User: What chemical problem does this site on the Gloeobacter protein Gll1213 pose for a minibinder?

Reply: Its largely helical surface sets small hydrophobic side chains among arginines, lysine and glutamates, so a binder has to cover greasy spots while accommodating charges of both signs. The structures and binding effects described here are computed, not measured.

User: The target sequence is: MSNAVGRSRPVSGNAAEPGAGSLQQAVAVDNYRAIKVLSIQFSLSRKQVKEIFGISERTQYRYERENPMLKPSVGDRLKRFRRILTQAVDLFEDEGEAERWLASSKVDLEGLAPLDLLGTDEGSKRVEQMLYRAEYGIFG

The starting binder, of 73 residues, is: GEAELEEARRRFQAAQAELAREANSGLSPEEREAMLREIAQREEFFGKLANAYLRSEDPFEREMLLEELEAMG

Predicted complex (target, then binder):
Amino acid sequence: MSNAVGRSRPVSGNAAEPGAGSLQQAVAVDNYRAIKVLSIQFSLSRKQVKEIFGISERTQYRYERENPMLKPSVGDRLKRFRRILTQAVDLFEDEGEAERWLASSKVDLEGLAPLDLLGTDEGSKRVEQMLYRAEYGIFG
Amino acid sequence: GEAELEEARRRFQAAQAELAREANSGLSPEEREAMLREIAQREEFFGKLANAYLRSEDPFEREMLLEELEAMG
Repeated sequence: MSNAVGRSRPVSGNAAEPGAGSLQQAVAVDNYRAIKVLSIQFSLSRKQVKEIFGISERTQYRYERENPMLKPSVGDRLKRFRRILTQAVDLFEDEGEAERWLASSKVDLEGLAPLDLLGTDEGSKRVEQMLYRAEYGIFG
Repeated sequence: GEAELEEARRRFQAAQAELAREANSGLSPEEREAMLREIAQREEFFGKLANAYLRSEDPFEREMLLEELEAMG
């Protein structure tokens, strides 16, 4: 028996995405619980979950009851979030440091945290660029 | 309830103790460091889940959080 009570599905933002290479598996696997876990991990308010993942606060309450499969648009935002988190973890070689970096206000972002930018493609690309510059470095 | 959280915490602590014993079982320094980092990360995450559970008044949210807490043990 792989788990005792069926409550054992590990839904974590820590896992690398499976490298299946099949398009049909890219978005259909995740349920709302994946978003909830990330919201706890990053201490996201319901307003922040709405902005980052596109799920209204009322819908979040309903999804906590139903735990539905994510719609493709929400799944795409989750993939974007995970990609950026993976990039940060690779840079810092520490999940805790990556999380703190994403949550901390930055002078380069006029006091916003990188997390505050992840609701849009443009903001997400800016965060990716910051991570890229840090990795390949001014300090050579 | 609080009783279920207490049970989840006991199971979690037992799992952490097992990981700690494994970390001291003759692993390479690199493997041990990775395992200690995992133990610390799990401890932090469990704390966040438990705090969210205690603050929540929504029975469905509480059930989802409790399932996650139990999965960590």

Binder Phe60 rests on target Arg65. Binder Glu61 forms salt bridges with target Lys36 and Arg46 while lying against target Glu64, and binder Glu67 pairs with target Arg33. Briefly, what does p.Phe60Leu/p.Glu61Trp/p.Glu67Ala do to binding?

Reply: It greatly impairs predicted binding, leaving no reliable pose. Losing the salt bridges may be responsible, but the three changes cannot be separated.

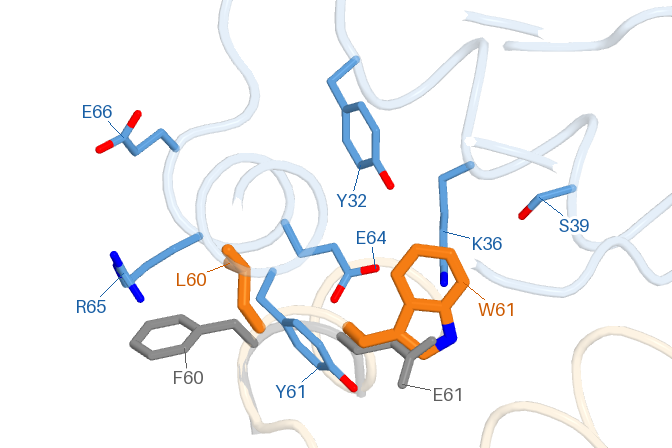
Binder changes p.Phe60Leu/p.Glu61Trp near target Lys36, Glu64 and Arg65, with old side chains gray, new ones orange and target residues blue. Only one of the repeated predictions is pictured each time, with dashes for its possible hydrogen bonds; the text counts only contacts that most of the models share.

User: Besides Phe60, take binder Glu68, which pairs with target Arg33 and lies on target Val37, and binder Glu70, which grazes target Arg7. How does p.Phe60Leu/p.Glu68Gln/p.Glu70Ile rate?

Reply: Very harmful, by prediction. The binder has no dependable placement. Removing two acids near arginines could contribute, though no single change is isolated.

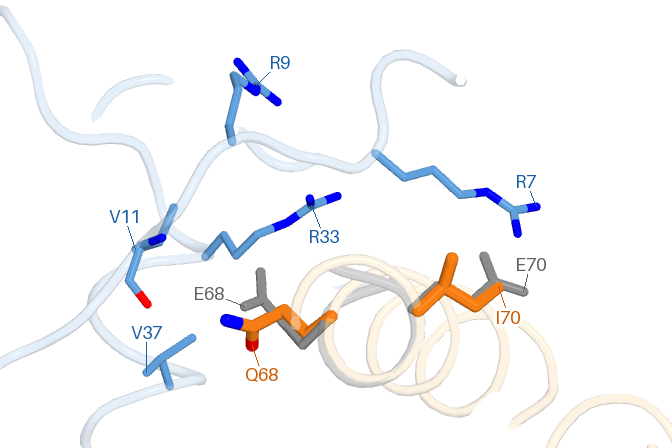
Binder changes p.Glu68Gln/p.Glu70Ile near target Arg7, Arg33 and Val37.

User: On helix 2, binder Phe45 covers target Val37 and Gln41. Binder Lys48 lies along target Gln41, hydrogen-bonds to its backbone and pairs with target Glu99. Say what p.Phe45Leu/p.Lys48Arg/p.Glu68Asp does to the interaction.

Reply: It loosens the modelled interaction severely, and the pose becomes uncertain. Each change keeps its residue's chemical class, which suggests that shape matters at one or more of these positions.

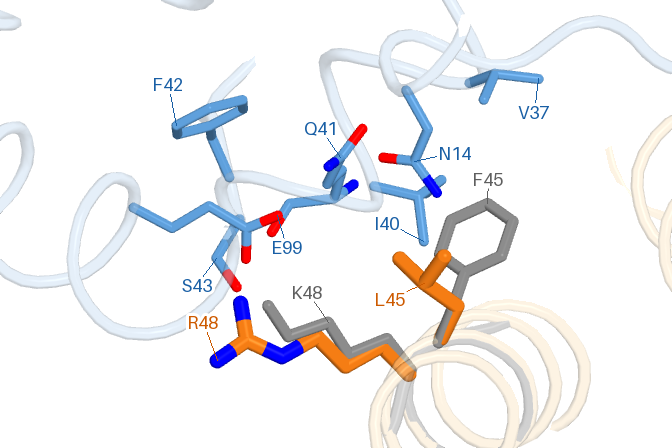
Binder changes p.Phe45Leu/p.Lys48Arg near target Val37, Ile40, Gln41 and Glu99.

User: What would you expect from p.Phe60Glu alone, replacing the ring that rests on target Arg65?

Reply: I would expect much weaker binding, as no credible pose emerges. An acid might seem to suit the arginine, but target Glu64 is also near, and binder Asp58 and Glu61 already crowd it. More negative charge may be too much.

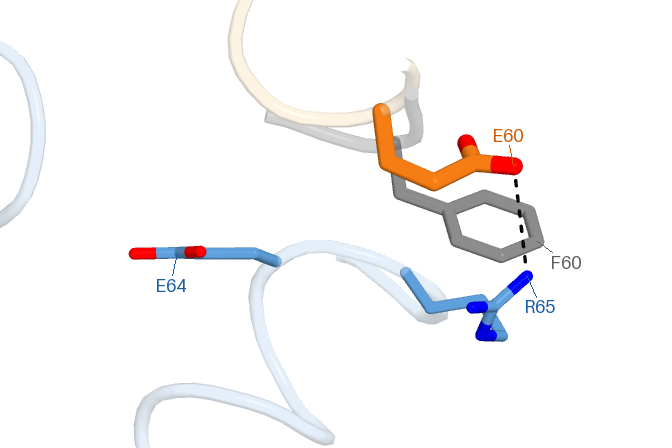
Binder change p.Phe60Glu near target Glu64 and Arg65.

User: Binder Ala71 only brushes target Arg7 and Ser8. How does binding shift, if at all, with p.Ala71Trp?

Reply: Predicted binding shifts far downward, without a settled pose. The rigid indole may be hard to fit there, but such faint original contacts explain little.

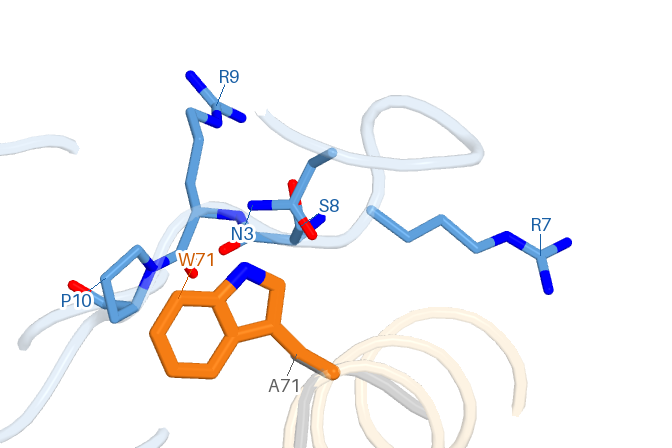
Binder change p.Ala71Trp near target Arg7, Ser8 and Arg9.

User: Sort p.Glu68Asp by itself, at the binder's contact with target Arg33 and Val37: stronger binder, weaker binder or no change?

Reply: A much weaker binder in the prediction, with no trustworthy pose. Aspartate keeps the charge but is one carbon shorter, so it plausibly reaches the arginine less well and offers the valine less nonpolar surface.

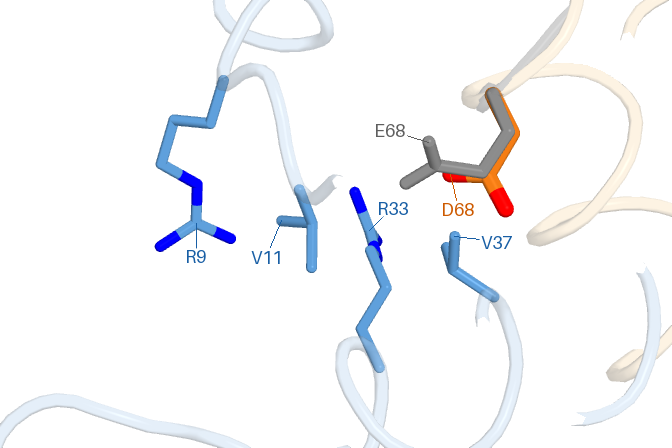
Binder change p.Glu68Asp near target Arg33 and Val37.

User: And p.Lys48Arg alone, where the lysine meets target Gln41 and Glu99?

Reply: It sharply impairs computed binding, and the binder cannot be placed with confidence. Positive charge seems insufficient: the broad guanidinium may not fit where lysine's slim tip reaches the target backbone.

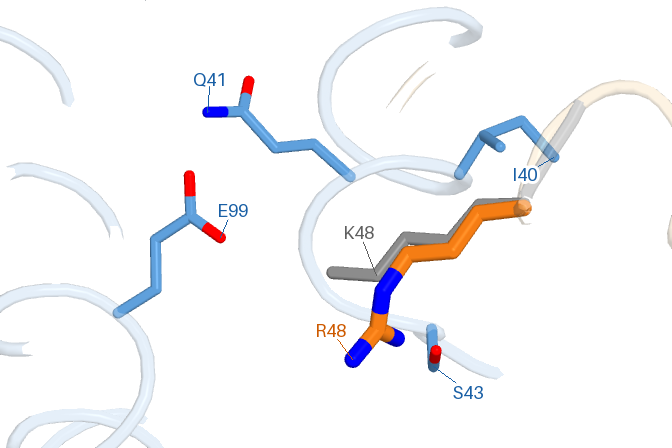
Binder change p.Lys48Arg near target Ile40, Gln41 and Glu99.

User: Rate p.Glu68Tyr, again replacing the glutamate against target Arg33 and Val37.

Reply: Strongly harmful, the predictions say, with no well-defined pose. Tyrosine gives up the salt bridge, and its ring may be too large to supply snug packing in return.

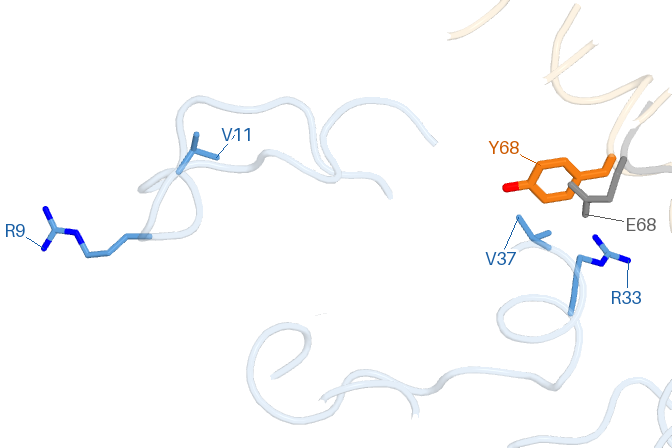
Binder change p.Glu68Tyr near target Arg33 and Val37.

User: Binder Leu69, on helix 3, has no lasting contact with the target. What does p.Leu69Met do to the interaction?

Reply: It tightens the predicted interaction, and this design becomes the current lead. The pose moves, yet methionine makes no lasting target contact either, so the contacts don't explain the gain.

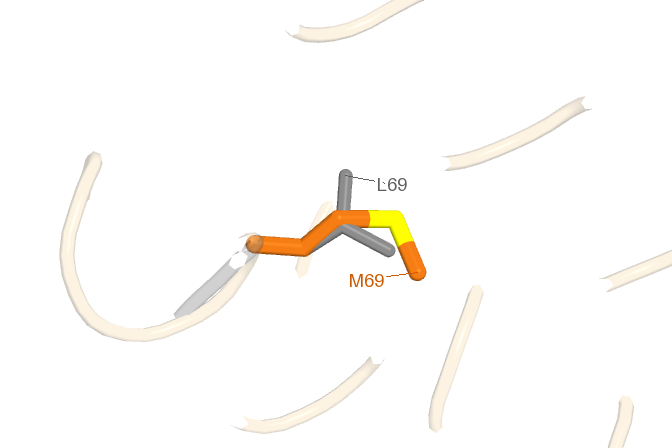
Binder change p.Leu69Met, with no target residue close enough to draw.

User: In the current lead, binder Phe45 covers target Val37, Ile40 and Gln41. What would p.Phe45Tyr do to binding strength?

Reply: Probably weaken it greatly, since the model finds no reliable pose. Only a hydroxyl is added, which may lack room or a hydrogen-bond partner on this mostly nonpolar patch.

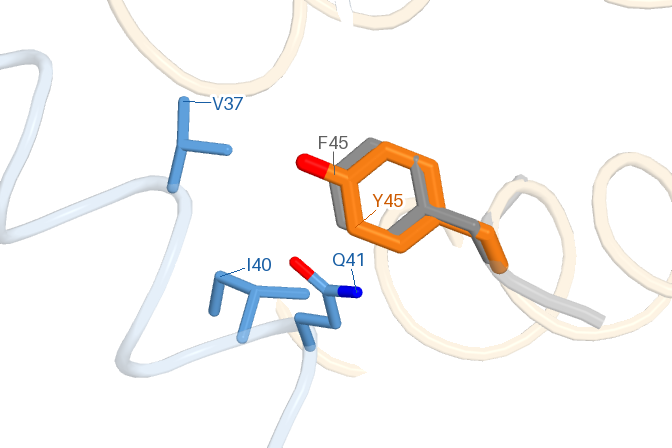
Binder change p.Phe45Tyr near target Val37, Ile40 and Gln41.

User: Binder Asp58, in a loop, sits near the like charge of target Glu64. Binder Phe60 still rests on target Arg65, and binder Glu61 bridges target Lys36 and Arg46. Which way does binding move with p.Asp58Gly/p.Phe60Leu/p.Glu61Ser?

Reply: Steeply downward in the prediction, and the pose is unresolved. Any relief from repulsion may be outweighed by the lost salt bridges, although the changes arrive together.

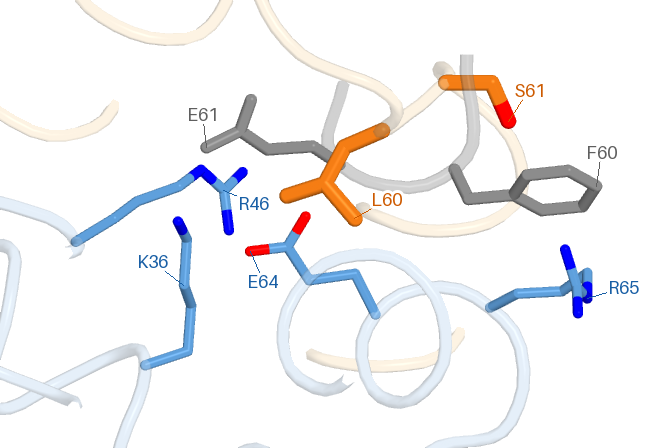
Binder changes p.Phe60Leu/p.Glu61Ser near target Lys36, Arg46, Glu64 and Arg65.

User: Binder Lys48 now lies on target Ile40 and Gln41, keeping its backbone hydrogen bond. Is p.Lys48Trp stronger, weaker or unchanged?

Reply: Far weaker, as modelled, with no convincing placement. Like arginine, tryptophan is broader than lysine, which supports the idea that this spot needs a slender hydrogen-bond donor.

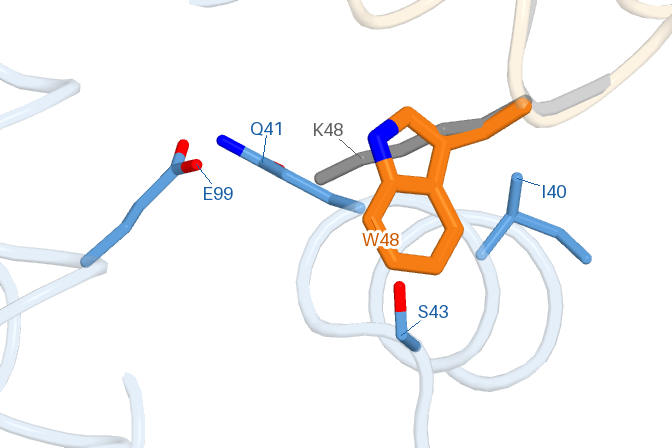
Binder change p.Lys48Trp near target Ile40, Gln41 and Glu99.

User: What about p.Glu61Met, replacing the acid among target Lys36, Arg46 and Glu64?

Reply: It badly impairs predicted binding, and no firm pose remains. Methionine has similar reach but no charge, so the salt bridges appear to be worth more than the repulsion from target Glu64 costs.

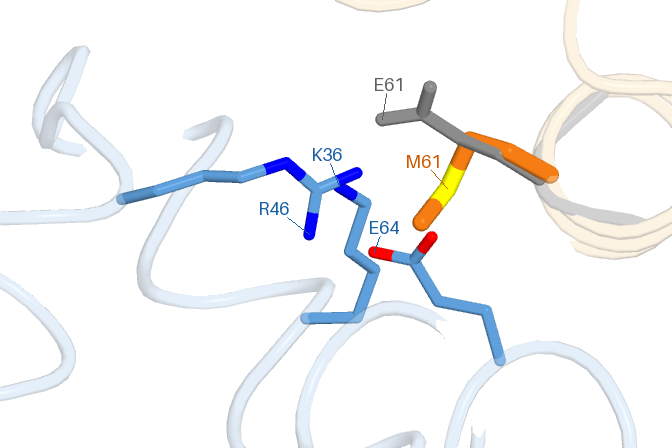
Binder change p.Glu61Met near target Lys36, Arg46 and Glu64.

User: Binder Leu49 sits against target Ile40, binder Phe60 against target Arg65, and binder Glu67 pairs with target Arg33. How would you rate p.Leu49Arg/p.Phe60Ile/p.Glu67Asp?

Reply: Very harmful, most likely, as the computed pose is unreliable. Putting a charge against isoleucine is one plausible cause, but the other two changes could share the blame.

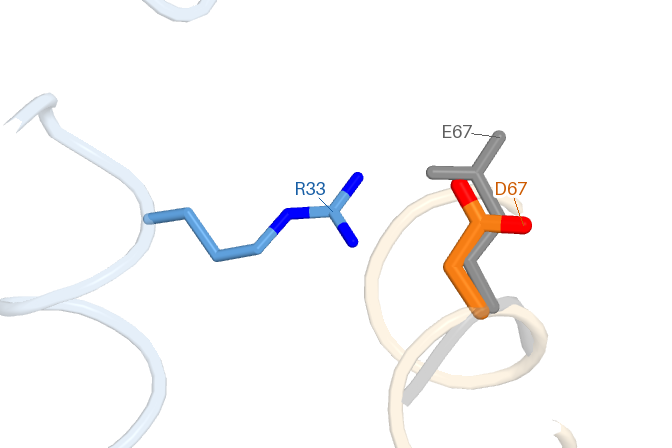
Binder change p.Glu67Asp near target Arg33.

User: Say what p.Phe60Gly does, removing the side chain that rests on target Arg65.

Reply: It tightens the modelled interaction, and the current lead now carries Gly60 with Met69. Glycine only skims target Glu64 and Arg65. The binder repositions, bringing its Asp58 against target Tyr61, while its Lys48 and Glu68 lose packing against target Gln41 and Arg33, respectively. Perhaps dropping the ring lets this end settle without the added charge that glutamate brings.

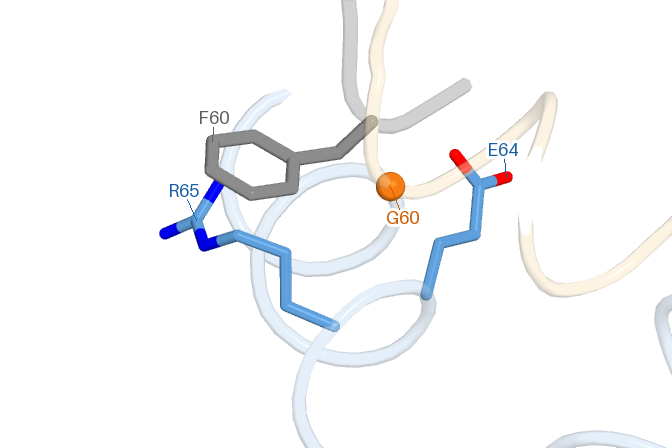
Binder change p.Phe60Gly near target Glu64 and Arg65.

User: Binder Glu68 still pairs with target Arg33 and lies on target Val37, while binder loop residues Ser28 and Gly73 make no regular target contact. What would you expect of p.Ser28Gly/p.Glu68Leu/p.Gly73Ala?

Reply: Stronger predicted binding, so all three changes join the current lead. The pose adjusts, and binder Leu68 nestles against target Arg33 and Val37. Leucine may replace the salt bridge with a nonpolar fit that aspartate and tyrosine cannot offer. Binder Gly28 and Ala73 still make no regular contact, but indirect effects remain possible, so leucine cannot take sole credit.

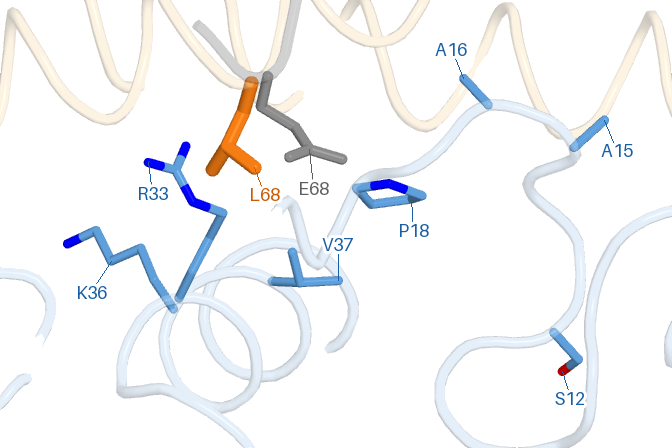
Binder change p.Glu68Leu near target Arg33, Lys36 and Val37.

User: Binder Gly60 skims target Glu64 and Arg65, binder Glu61 bridges target Lys36 and Arg46, and binder Glu67 now just grazes target Arg33. How does binding shift with p.Gly60Ala/p.Glu61Asp/p.Glu67Leu?

Reply: The prediction shifts far downward. Binder Ala60 meets target Arg65, and binder Leu67 has no stable contact. Binder Asp61 keeps the bridge to target Lys36 but loses target Arg46, while staying against target Glu64. As the pose moves, binder Leu65 gains target Lys36, binder Asp58 leaves target Tyr61, and binder Met64 leaves target Arg33. The shorter acid is a reasonable suspect, though it is not isolated.

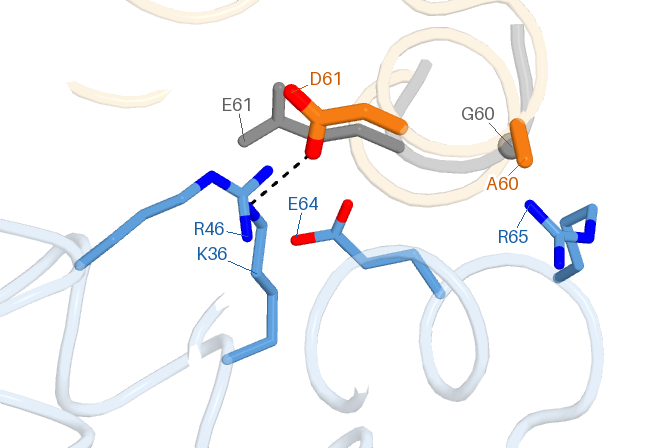
Binder changes p.Gly60Ala/p.Glu61Asp near target Lys36, Arg46, Glu64 and Arg65.

User: Binder Ala71 has no persistent target contact in the current lead. Where does p.Ala71Arg fall: stronger, weaker or no change?

Reply: Essentially no predicted change, so alanine stays. The pose shifts and the flexible arginine lies against target Arg33, where added packing and like-charge repulsion may cancel.

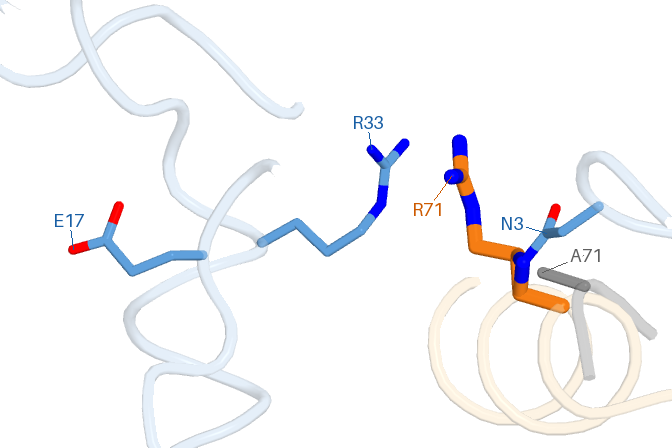
Binder change p.Ala71Arg near target Asn3, Glu17 and Arg33.

User: Which design is best overall?

Reply: The one carrying p.Ser28Gly/p.Phe60Gly/p.Glu68Leu/p.Leu69Met/p.Gly73Ala. It is predicted to bind far better than the start, with a confidently modelled interface.

Its sequence is: GEAELEEARRRFQAAQAELAREANSGLGPEEREAMLREIAQREEFFGKLANAYLRSEDPGEREMLLELMEAMA

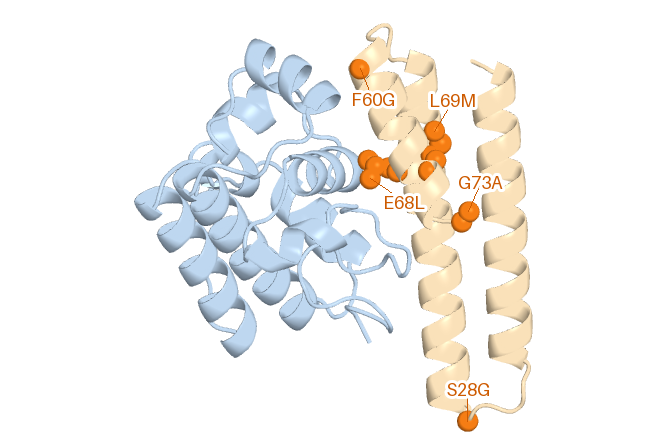
The whole final complex, with the target pale blue, the binder pale orange and side chains that differ from the start as orange spheres.

User: What does this target want from a binder?

Reply: The predictions favor nonpolar cover from binder Phe45, Leu49, Leu65 and Leu68 over the patch around target Val37 and Ile40. Binder Met64 spans target Tyr32, Arg33, Lys36, Glu64 and Asn67, though no design varies it or binder Leu65. Two charged residues appear to anchor this surface: binder Lys48, reaching the target's Gln41 backbone and Glu99, and binder Glu61, long enough to bridge both target Lys36 and Arg46. Glycine is favored at binder position 60, and methionine at 69 for reasons that remain unclear.

On the binder, the predictions argue against a hydroxyl on the ring at 45, broader side chains at 48, an acid at 60, loss of the charge at 61, aspartate or tyrosine at 68, and tryptophan at 71. Even conservative swaps can be costly in these models, which suggests that length and shape matter here as much as chemical class.